Nanobody substitutions against a PRC domain containing protein

A loop proline, flanked by a glycine and a tryptophan, lay at the center of the site on the target, a PRC domain containing protein. The binder was a nanobody (VHH). All structures and outcomes below came from a structural model and should be read as plausible predictions that were not tested experimentally.

Target sequence: MNERVNIWEFRDTAGHTAGTDLIGFHVEAIDGPVGRIDKLSEEVGARYLVVDTGPWFLGRRVLLPAYTVIRIEIGEQKVYVDRSKDDIKRGPGLGEDGSNDVTADLRDRYGLYYDPFYGGRIF

Starting nanobody sequence: EVQLVESGGGLVQPGGSLTLSCAASGFTISDYDMAWYRQAPGKKRELVAYIFTDGITDYMDSVKGRFTISRDNAKNSVYLQMNSLRAEDTAVYYCAAKRPGSSSFSWGQGTLVTVSS

This is the structural model for those sequences.
């Protein structure tokens, strides 16, 4: 069985501690801030952030699978991700059809988009 | 009643500078993320610069190093310092405000900036 990254789980190196409240933390892409965490899923096998983009993306919410997180800095109240702003903008829409639910179908669409970033070997 | 009023637009030569101001009334900007957008004729409105409630900023690539956004919470105002202006910066500039967690924006009426020789 080939090793596969599970994008719906935090990296061991991210410094995530279960139960830490990340709501309100800024999210920093490789090329700058993208917004603040509005919702966090801690469901095993379905961990992700929902980010309120503020002015950056017209107040839209974006979903980031947990594996995009490379570092959590509690003292700064920041979460750093390994995607650019453009990578995040090109992803599937969240909530544009009026739904706040992150369904299995929606997660499948995010998987199709994000898995290629991590589908190769990551050391 | 939430209002944003932009001022400071005008005609300027390429390479010149302008400072835009946005005065807010009916709310306190300290609780709001603030931004400048612009819209050239026939084009979509685009984000120029933004500043979060805690002072973190960013800019579109084409204006980085030339434009500076700032906020003065005591004066309930946001500014855009525009240096090294180019013809492609010609647009109506809009101030916008969004409370974190809200889905809606408040917009100003805009101020016209024309960069022409």
């Amino acid at each position: 069985m080939n090793e596969r990254v599970n994008i719906w789980e935090f990296r061991d190196t991210a410094g995530h501690t279960a139960g830490t409240d990340l709501i309100g933390f800024h999210v920093e892409a490789i090329d700058g801030p993208v917004g603040r965490i509005d919702k966090l899923s801690e469901e095993v096998g379905a961990r992700y952030l929902v980010v309120d983009t503020g002015p950056w993306f017209l107040g839209r919410r974006v979903l980031l699978p947990a594996y995009t997180v490379i570092r959590i800095e509690i003292g700064e109240q920041k979460v750093y991700v390994d995607r650019s702003k453009d990578d995040i903008k090109r992803g599937p829409g969240l909530g544009e059809d009026g739904s706040n639910d992150v369904t299995a179908d929606l997660r499948d669409r995010y998987g199709l988009y994000y898995d290629p970033f991590y589908g190769g070997r990551i050391f | 009643e939430v209002q944003l009023v932009e001022s400071g637009g005008g005609l300027v030569q390429p390479g010149g500078s302008l400072t835009l101001s946005c005065a807010a009334s009916g709310f306190t900007i300290s609780d709001y993320d603030m931004a400048w957008y612009r819209q050239a004729p026939g084009k979509k409105r685009e984000l120029v610069a933004y500043i979060f409630t805690d002072g973190i900023t960013d800019y579109m690539d084409s204006v980085k190093g030339r434009f500076t956004i700032s906020r003065d919470n005591a004066k309930n105002s946001v500014y855009l310092q525009m240096n090294s202006l180019r013809a492609e910066d010609t647009a109506v500039y809009y101030c916008a405000a969004k409370r974190p967690g809200s889905s809606s924006f408040s917009w100003g009426q805009g101020t016209l900036v024309t960069v022409s020789s």

Residues were numbered sequentially along each chain, without an antibody numbering scheme. The central proline, target Pro55, was surrounded by binder Asp33 and Ala35 from CDR1, Tyr37 and Leu47 from the framework, Tyr50 from CDR2 and Phe105 from CDR3. CDR2 also covered the target's strand residues His26, Pro33, Gly35 and Arg36 and reached its helical Lys85. Each candidate was built from and compared with the working design, meaning the best design so far, which at first was the starting nanobody.

Candidate 1 changed methionine 34 to isoleucine in CDR1 and proline 100 to glutamate in CDR3, and was predicted to impair binding. Binder Met34 had only grazed target Pro55, and binder Pro100 had lain at the edge of target Arg36 and Asp52. The variant could not be placed reliably on the target, and such faint original contacts did not explain the loss.

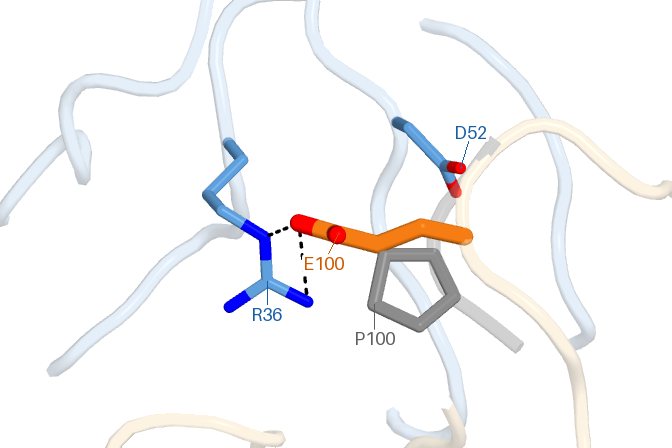
Proline 100 to glutamate near target Arg36 and Asp52, with the old side chain gray, the new one orange and target residues blue. Throughout, dashed lines are the polar contacts of just the one model drawn; the text follows the consensus of the predictions, so the two can differ.

Candidate 2, phenylalanine 52 to glycine in CDR2, was strongly disfavored by the calculation. The ring had rested against target His26, Pro33, Gly35 and Arg36, and no dependable complex emerged without it. Glycine has no side chain, so it probably left this strand surface uncovered.

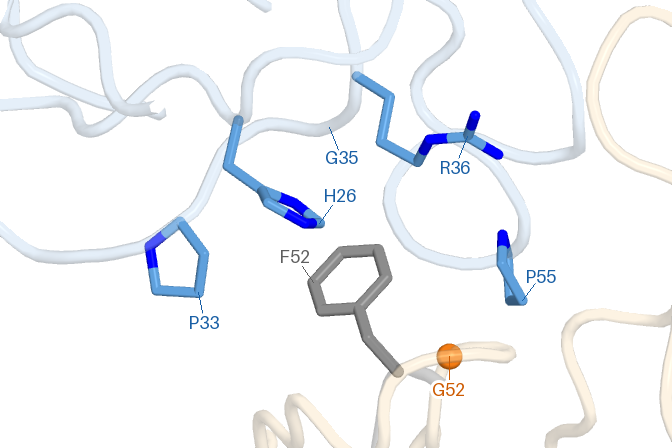
Phenylalanine 52 to glycine, with target His26, Pro33, Gly35 and Arg36.

Changing aspartate 54 to leucine in CDR2, candidate 3, left predicted binding about the same. The aspartate had packed against target His26 and hydrogen bonded to it, whereas leucine hardly reached it. A new hydrogen bond from binder Thr53 to target Arg36 may have compensated. The substitution was not kept.

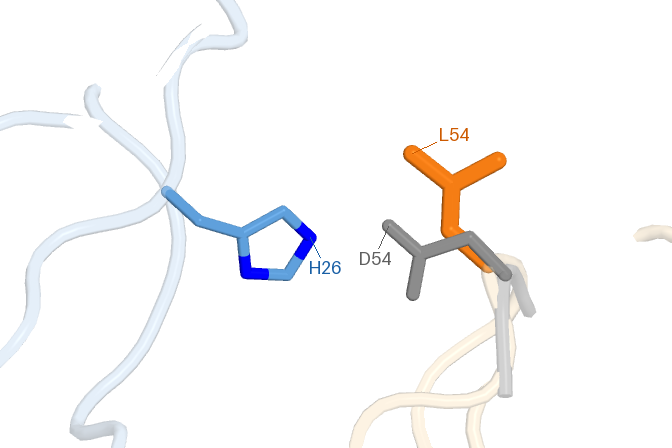
Aspartate 54 to leucine beside target His26.

Candidate 4 combined tyrosine 50 to phenylalanine with isoleucine 56 to glutamine, both in CDR2, and was computed to be unfavorable. Binder Tyr50 had lain against target Pro55 and Trp56 while hydrogen bonding to target Lys85 and the Pro33 backbone. Binder Ile56 had covered target His26 and Pro33. The new arrangement was uncertain, and either the missing hydroxyl or the more polar glutamine could have been responsible.

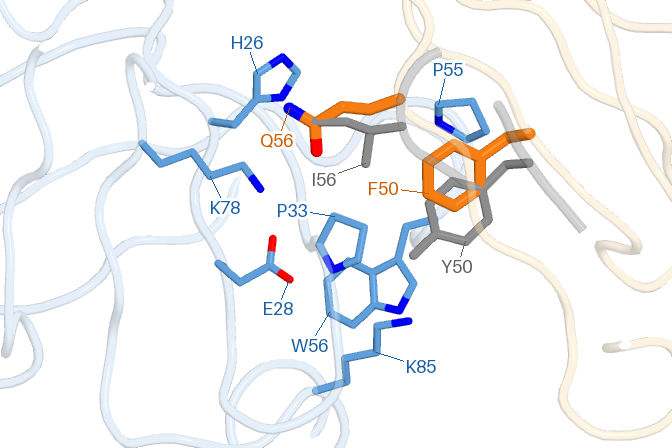
Tyrosine 50 to phenylalanine and isoleucine 56 to glutamine, with target His26, Pro33, Pro55, Trp56 and Lys85.

In candidate 5, aspartate 58 to tryptophan in CDR2 was expected to reduce affinity sharply. The aspartate had formed a salt bridge with target Lys85 and touched target Pro33. The model found no trustworthy fit for the variant, plausibly because a bulky, neutral ring removed the charge pairing and was hard to accommodate.

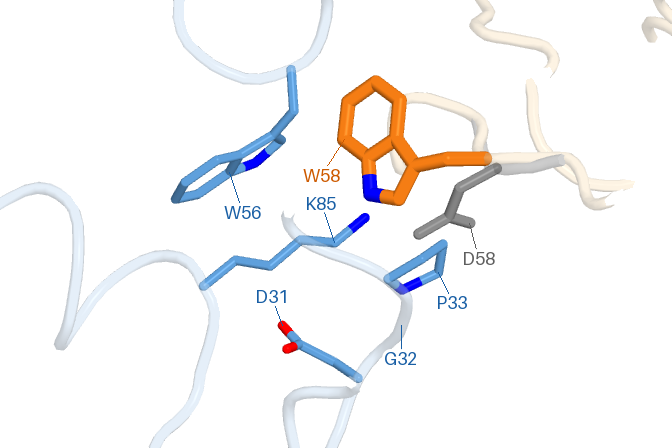
Aspartate 58 to tryptophan, overlaid on the earlier design's pose near target Pro33, Trp56 and Lys85.

Candidate 6 paired aspartate 33 to glutamine in CDR1 with tyrosine 50 to phenylalanine, and was predicted to impair binding severely. Binder Asp33 had bridged to the positive charge of target Arg36 while touching target Pro55. Its charge and the hydroxyl of binder Tyr50 were removed together, and with the complex unresolved, their costs could not be separated.

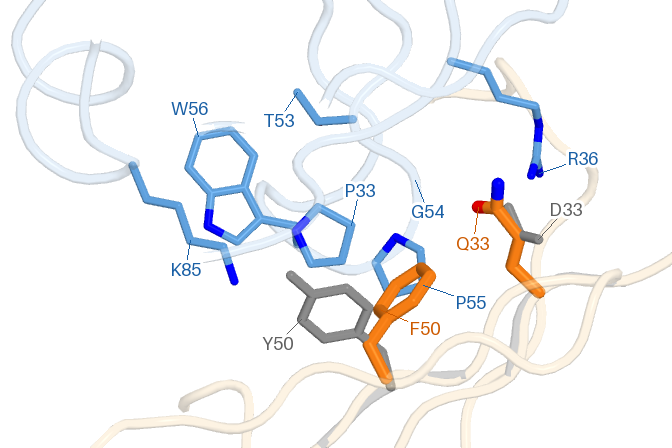
Aspartate 33 to glutamine and tyrosine 50 to phenylalanine, overlaid on the earlier pose with target Arg36, Pro55 and Lys85.

Candidate 7, lysine 98 to leucine in CDR3, was predicted to improve binding. The lysine had made a salt bridge with target Asp52 and lain along target Gly54 and Gly59. Leucine gave up the bridge and settled against target Gly54 and Pro55. Nearby, binder Ser103 gained contact with target Gly59, while binder Tyr37 lost contact with target Leu58. A nonpolar side chain probably suited this loop better than a charge that was costly to bury. This became the working design.

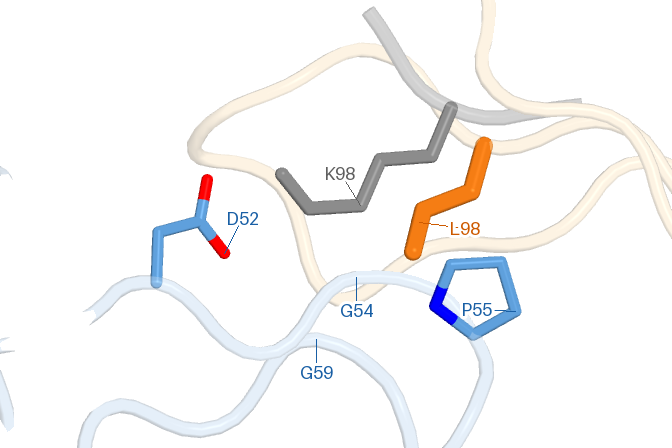
Lysine 98 to leucine, with target Asp52, Gly54, Pro55 and Gly59.

Tyrosine 50 to phenylalanine and isoleucine 56 to glycine made up candidate 8, which was computed to be highly unfavorable. No reliable placement was obtained. The substitutions removed the hydroxyl that had reached target Lys85 and the side chain that had covered target His26 and Pro33. Phenylalanine 50 had now fared poorly with different partners, which suggested a role for the hydroxyl without isolating it.

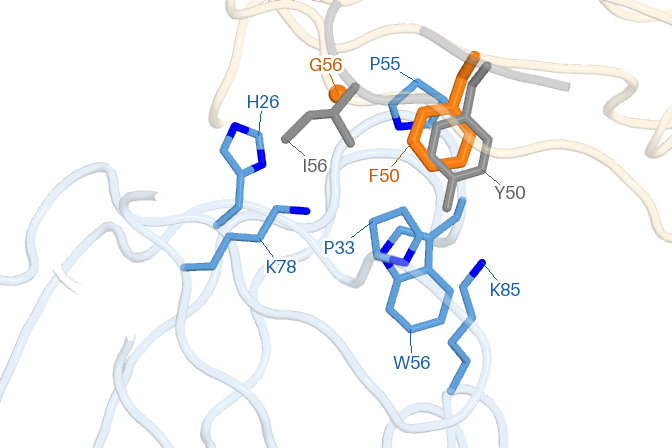
Tyrosine 50 to phenylalanine and isoleucine 56 to glycine, with target His26, Pro33, Trp56 and Lys85.

Candidate 9 changed isoleucine 56 to threonine and, in CDR3, phenylalanine 105 to lysine. It was expected to reduce affinity greatly. Binder Phe105 had leaned on target Pro55 and Leu58, and binder Ile56 on target His26 and Pro33. The bound geometry was left in doubt, but making both side chains more polar likely weakened the nonpolar packing.

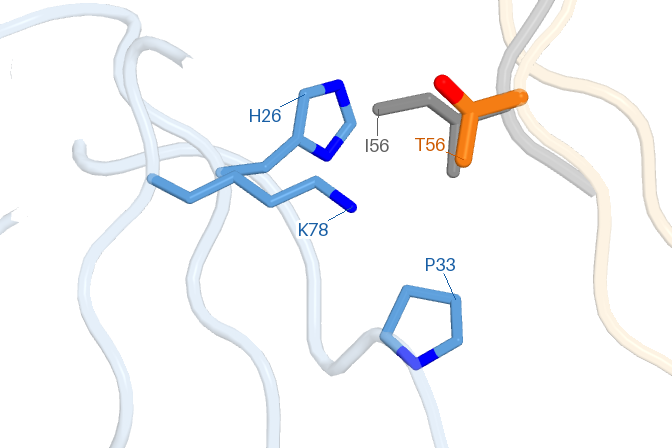
Isoleucine 56 to threonine, superimposed on the earlier pose beside target His26, Pro33 and Lys78.

Candidate 10, aspartate 54 to asparagine with leucine 98 to proline, was heavily disfavored by the calculation. Binder Asp54 had hydrogen bonded to target His26, and binder Leu98 had fitted against target Gly54 and Pro55. The variant gave no convincing complex. Since position 54 had already tolerated losing its charge, the likelier cause was proline, which restricts the backbone and may have distorted CDR3.

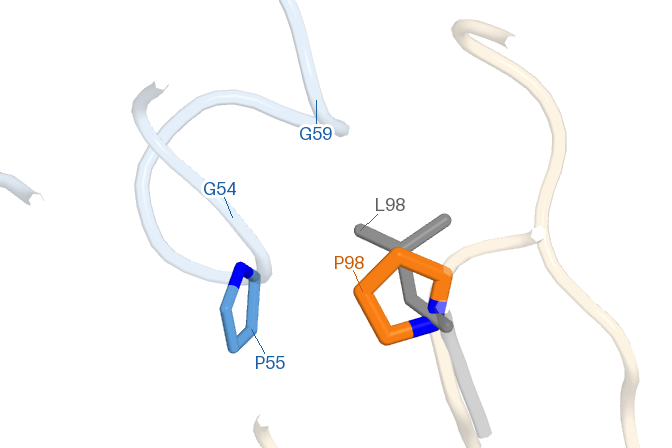
Leucine 98 to proline, with target Gly54, Pro55 and Gly59.

For candidate 11, tyrosine 50 to isoleucine and aspartate 58 to valine were together predicted to impair binding markedly. Both original residues had made polar contacts with target Lys85, which neither aliphatic replacement could supply. The model could not settle on a pose, perhaps also because the ring against target Pro55 and Trp56 was gone.

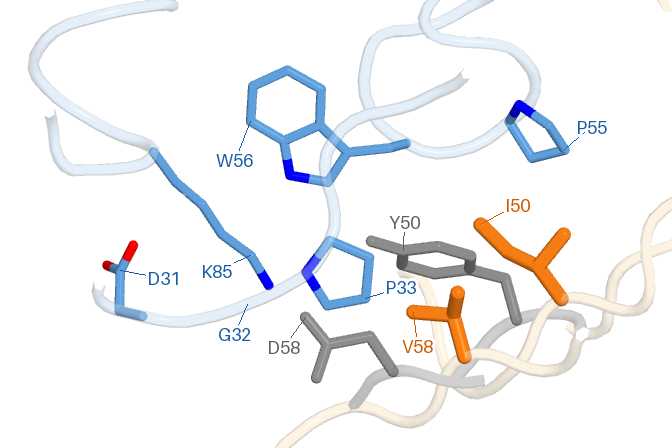
Tyrosine 50 to isoleucine and aspartate 58 to valine, with target Pro33, Pro55, Trp56 and Lys85.

Candidate 12 changed phenylalanine 52 to tyrosine and aspartate 54 to tyrosine, and was computed to be favorable. Binder Tyr52 stayed against target Pro33 and Gly35, reached target Pro55, and hydrogen bonded to the backbone of target Gly35 and Thr53. Binder Tyr54 lacked the aspartate's hydrogen bond to target His26, but took over the phenylalanine's packing on target His26 and Arg36 and bonded to the target Gly35 backbone. Rings that could also engage the backbone may explain the gain, though neither substitution was tested alone. Both entered the working design.

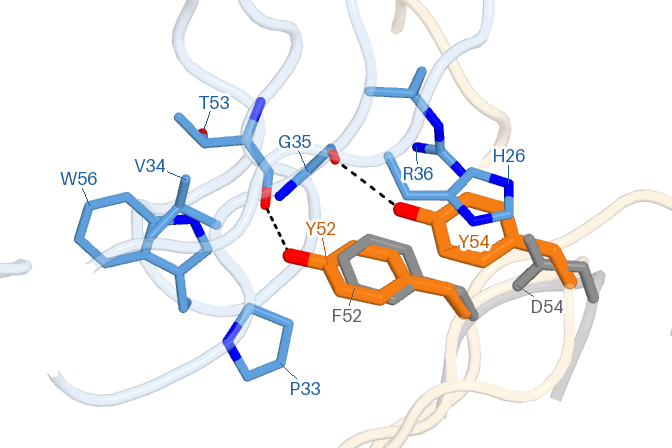
Phenylalanine 52 to tyrosine and aspartate 54 to tyrosine, with target His26, Pro33, Gly35, Arg36 and Thr53.

Glycine 101 to aspartate in CDR3, candidate 13, was expected to reduce affinity substantially. The glycine backbone had hydrogen bonded to target Asp52 and Arg61, both of which the aspartate merely brushed. Binder Asp33 lost its salt bridge to target Arg36, and binder Pro100 its packing there. Binder Tyr52 left target Pro55, although it gained a bond to the target Val34 backbone. Added bulk and negative charge beside target Asp52 probably displaced the loop and disturbed its neighbors.

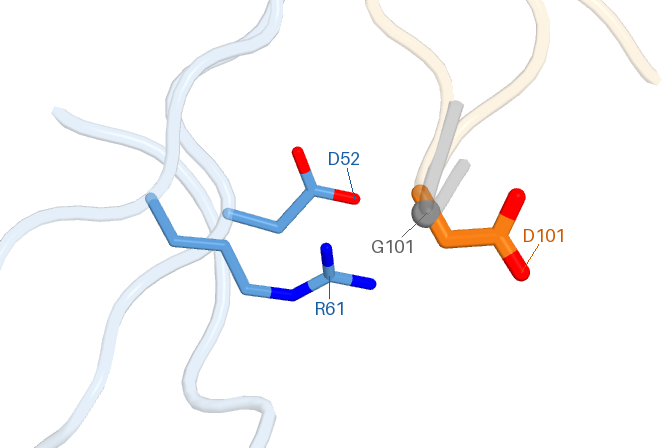
Glycine 101 to aspartate near target Asp52 and Arg61.

Candidate 14 combined aspartate 33 to glutamate with leucine 98 to glutamine, and the calculation strongly disfavored it. Its contacts could not be assigned with confidence. Glutamate kept the charge but may have been too long to pair well with target Arg36, while glutamine put a polar amide where leucine had met target Gly54 and Pro55. Either could have accounted for the result.

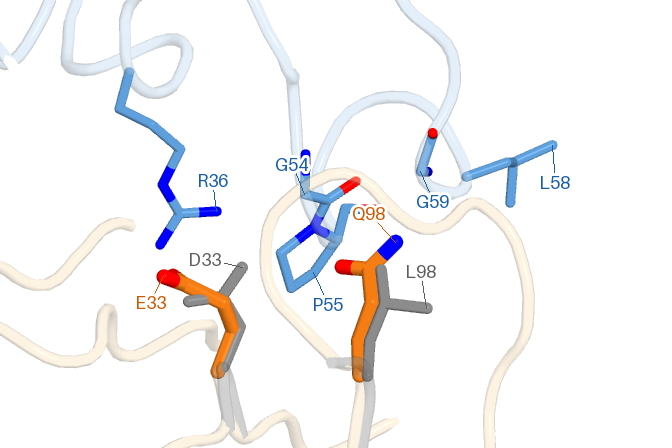
Aspartate 33 to glutamate and leucine 98 to glutamine, laid over the earlier pose with target Arg36, Gly54 and Pro55.

Candidate 15 combined tyrosine 54 to asparagine with serine 103 to lysine in CDR3, and was expected to enhance affinity. Binder Lys103 retained the serine's contact with target Gly59 and added a salt bridge to target Glu96. Binder Asn54 still touched target His26 but lost the tyrosine's contacts with target Gly35 and Arg36. Binder Tyr52 traded target Pro33 for His26, and binder Ile56 reached target Lys78. The new charge pair was a plausible, though not isolated, source of the gain. Both substitutions were carried forward.

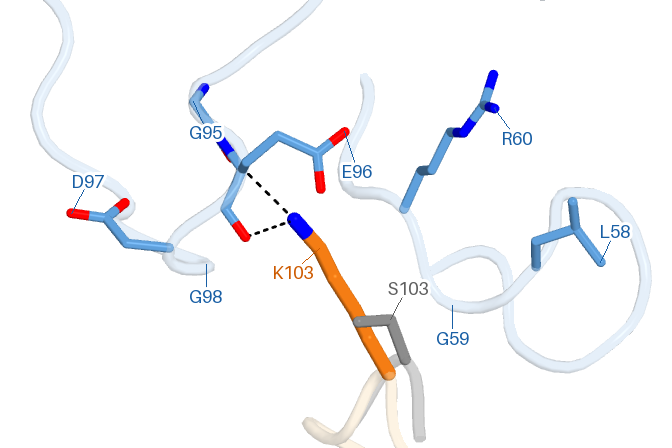
Serine 103 to lysine, with target Gly59, Arg60 and Glu96.

Candidate 16, threonine 53 to glutamate in CDR2, was computed to be roughly neutral. The threonine had scarcely met target Arg36, whereas glutamate formed a salt bridge with it and a hydrogen bond with target His26. Binder Tyr52 also regained target Pro33. The added contacts did not explain the flat outcome, although the cost of stripping water from a carboxylate may have offset them. The working design kept threonine.

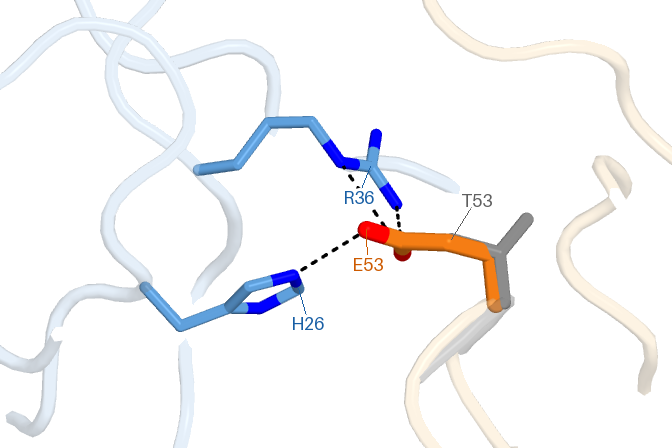
Threonine 53 to glutamate beside target His26 and Arg36.

In candidate 17, tyrosine 52 to serine with asparagine 54 to arginine was predicted to impair binding severely. Binder Tyr52 had spanned target His26, Gly35 and Pro55 and bonded to the target backbone, with binder Asn54 also resting on His26. No credible pose remained. Loss of the ring echoed the glycine result at position 52, though arginine near target Arg36 might have added repulsion.

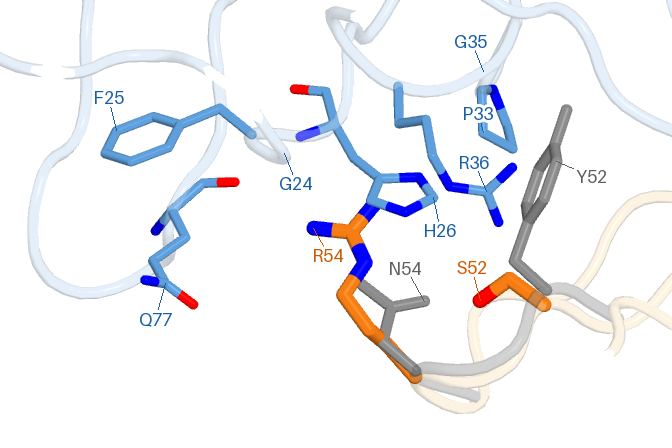
Tyrosine 52 to serine and asparagine 54 to arginine, overlaid on the earlier pose with target His26, Gly35 and Arg36.

Candidate 18 changed aspartate 33 to tryptophan and alanine 35 to isoleucine, both in CDR1, and was computed to be very unfavorable. Both small residues had sat against target Pro55, and the aspartate had paired with target Arg36. The variant could not be positioned with any certainty. Crowding around the proline and loss of the salt bridge were both reasonable explanations.

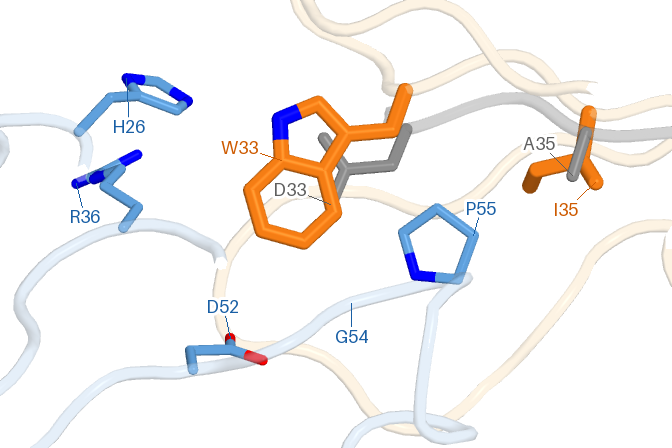
Aspartate 33 to tryptophan and alanine 35 to isoleucine, with target Arg36, Asp52, Gly54 and Pro55.

Candidate 19, aspartate 33 to tyrosine, was expected to reduce affinity greatly. Tyrosine hydrogen bonded to target Asp52 and lay against target Asp52, Gly54 and Pro55, but the salt bridge to target Arg36 disappeared. Binder Leu47 lost target Trp56, and binder Tyr52 exchanged its contacts with target Pro55 and the Gly35 backbone for ones with target Pro33 and the Val34 backbone. The new contacts apparently could not repay the lost charge pair and the rearrangement.

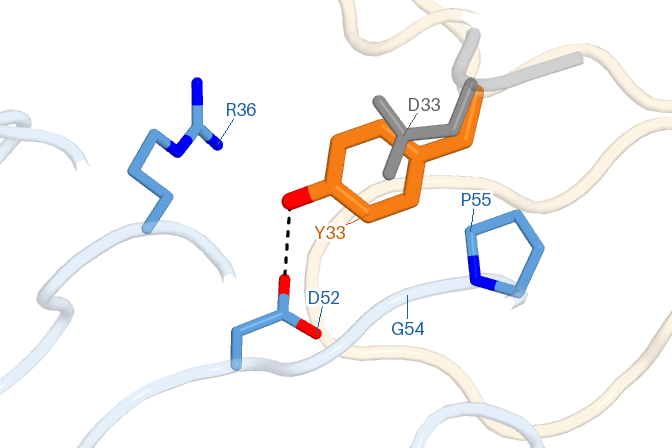
Aspartate 33 to tyrosine, with target Arg36, Asp52, Gly54 and Pro55.

The best design overall was candidate 15, which had a confidently modelled interface and was predicted to bind far better than the start. Its net substitutions were phenylalanine 52 to tyrosine, aspartate 54 to asparagine, lysine 98 to leucine and serine 103 to lysine.

Final nanobody sequence: EVQLVESGGGLVQPGGSLTLSCAASGFTISDYDMAWYRQAPGKKRELVAYIYTNGITDYMDSVKGRFTISRDNAKNSVYLQMNSLRAEDTAVYYCAALRPGSKSFSWGQGTLVTVSS

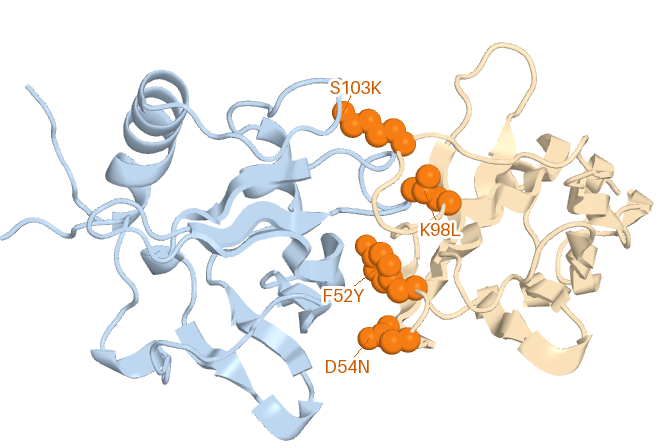
The whole final complex, with the target pale blue, the binder pale orange and side chains that differ from the start as orange spheres.

Taken together, the predictions favored a binder that enclosed target Pro55 in nonpolar and aromatic side chains and matched the charges around it. At the center, they preferred leucine to lysine at binder position 98 and called for a ring at 52, where tyrosine could also bond to the target backbone. Binder Ala35, Tyr50, Ile56 and Phe105 also appeared worth keeping, although they were changed only in pairs. Around this core, the favored arrangement had binder Asp33 facing target Arg36, binder Asp58 facing target Lys85 and, less certainly, binder Lys103 facing target Glu96. Glycine at binder position 101 let the backbone approach target Asp52, while binder positions 53 and 54 were more permissive.

The predictions argued against replacing the binder's aspartates at 33 and 58 with large rings, shrinking position 52, or putting an acid at 101. Paired substitutions also cautioned against removing the hydroxyl at 50, placing proline at 98, or making 56, 98 or 105 polar. An extra salt bridge did not by itself ensure better predicted binding, and one was worth giving up where leucine could rest against the central proline.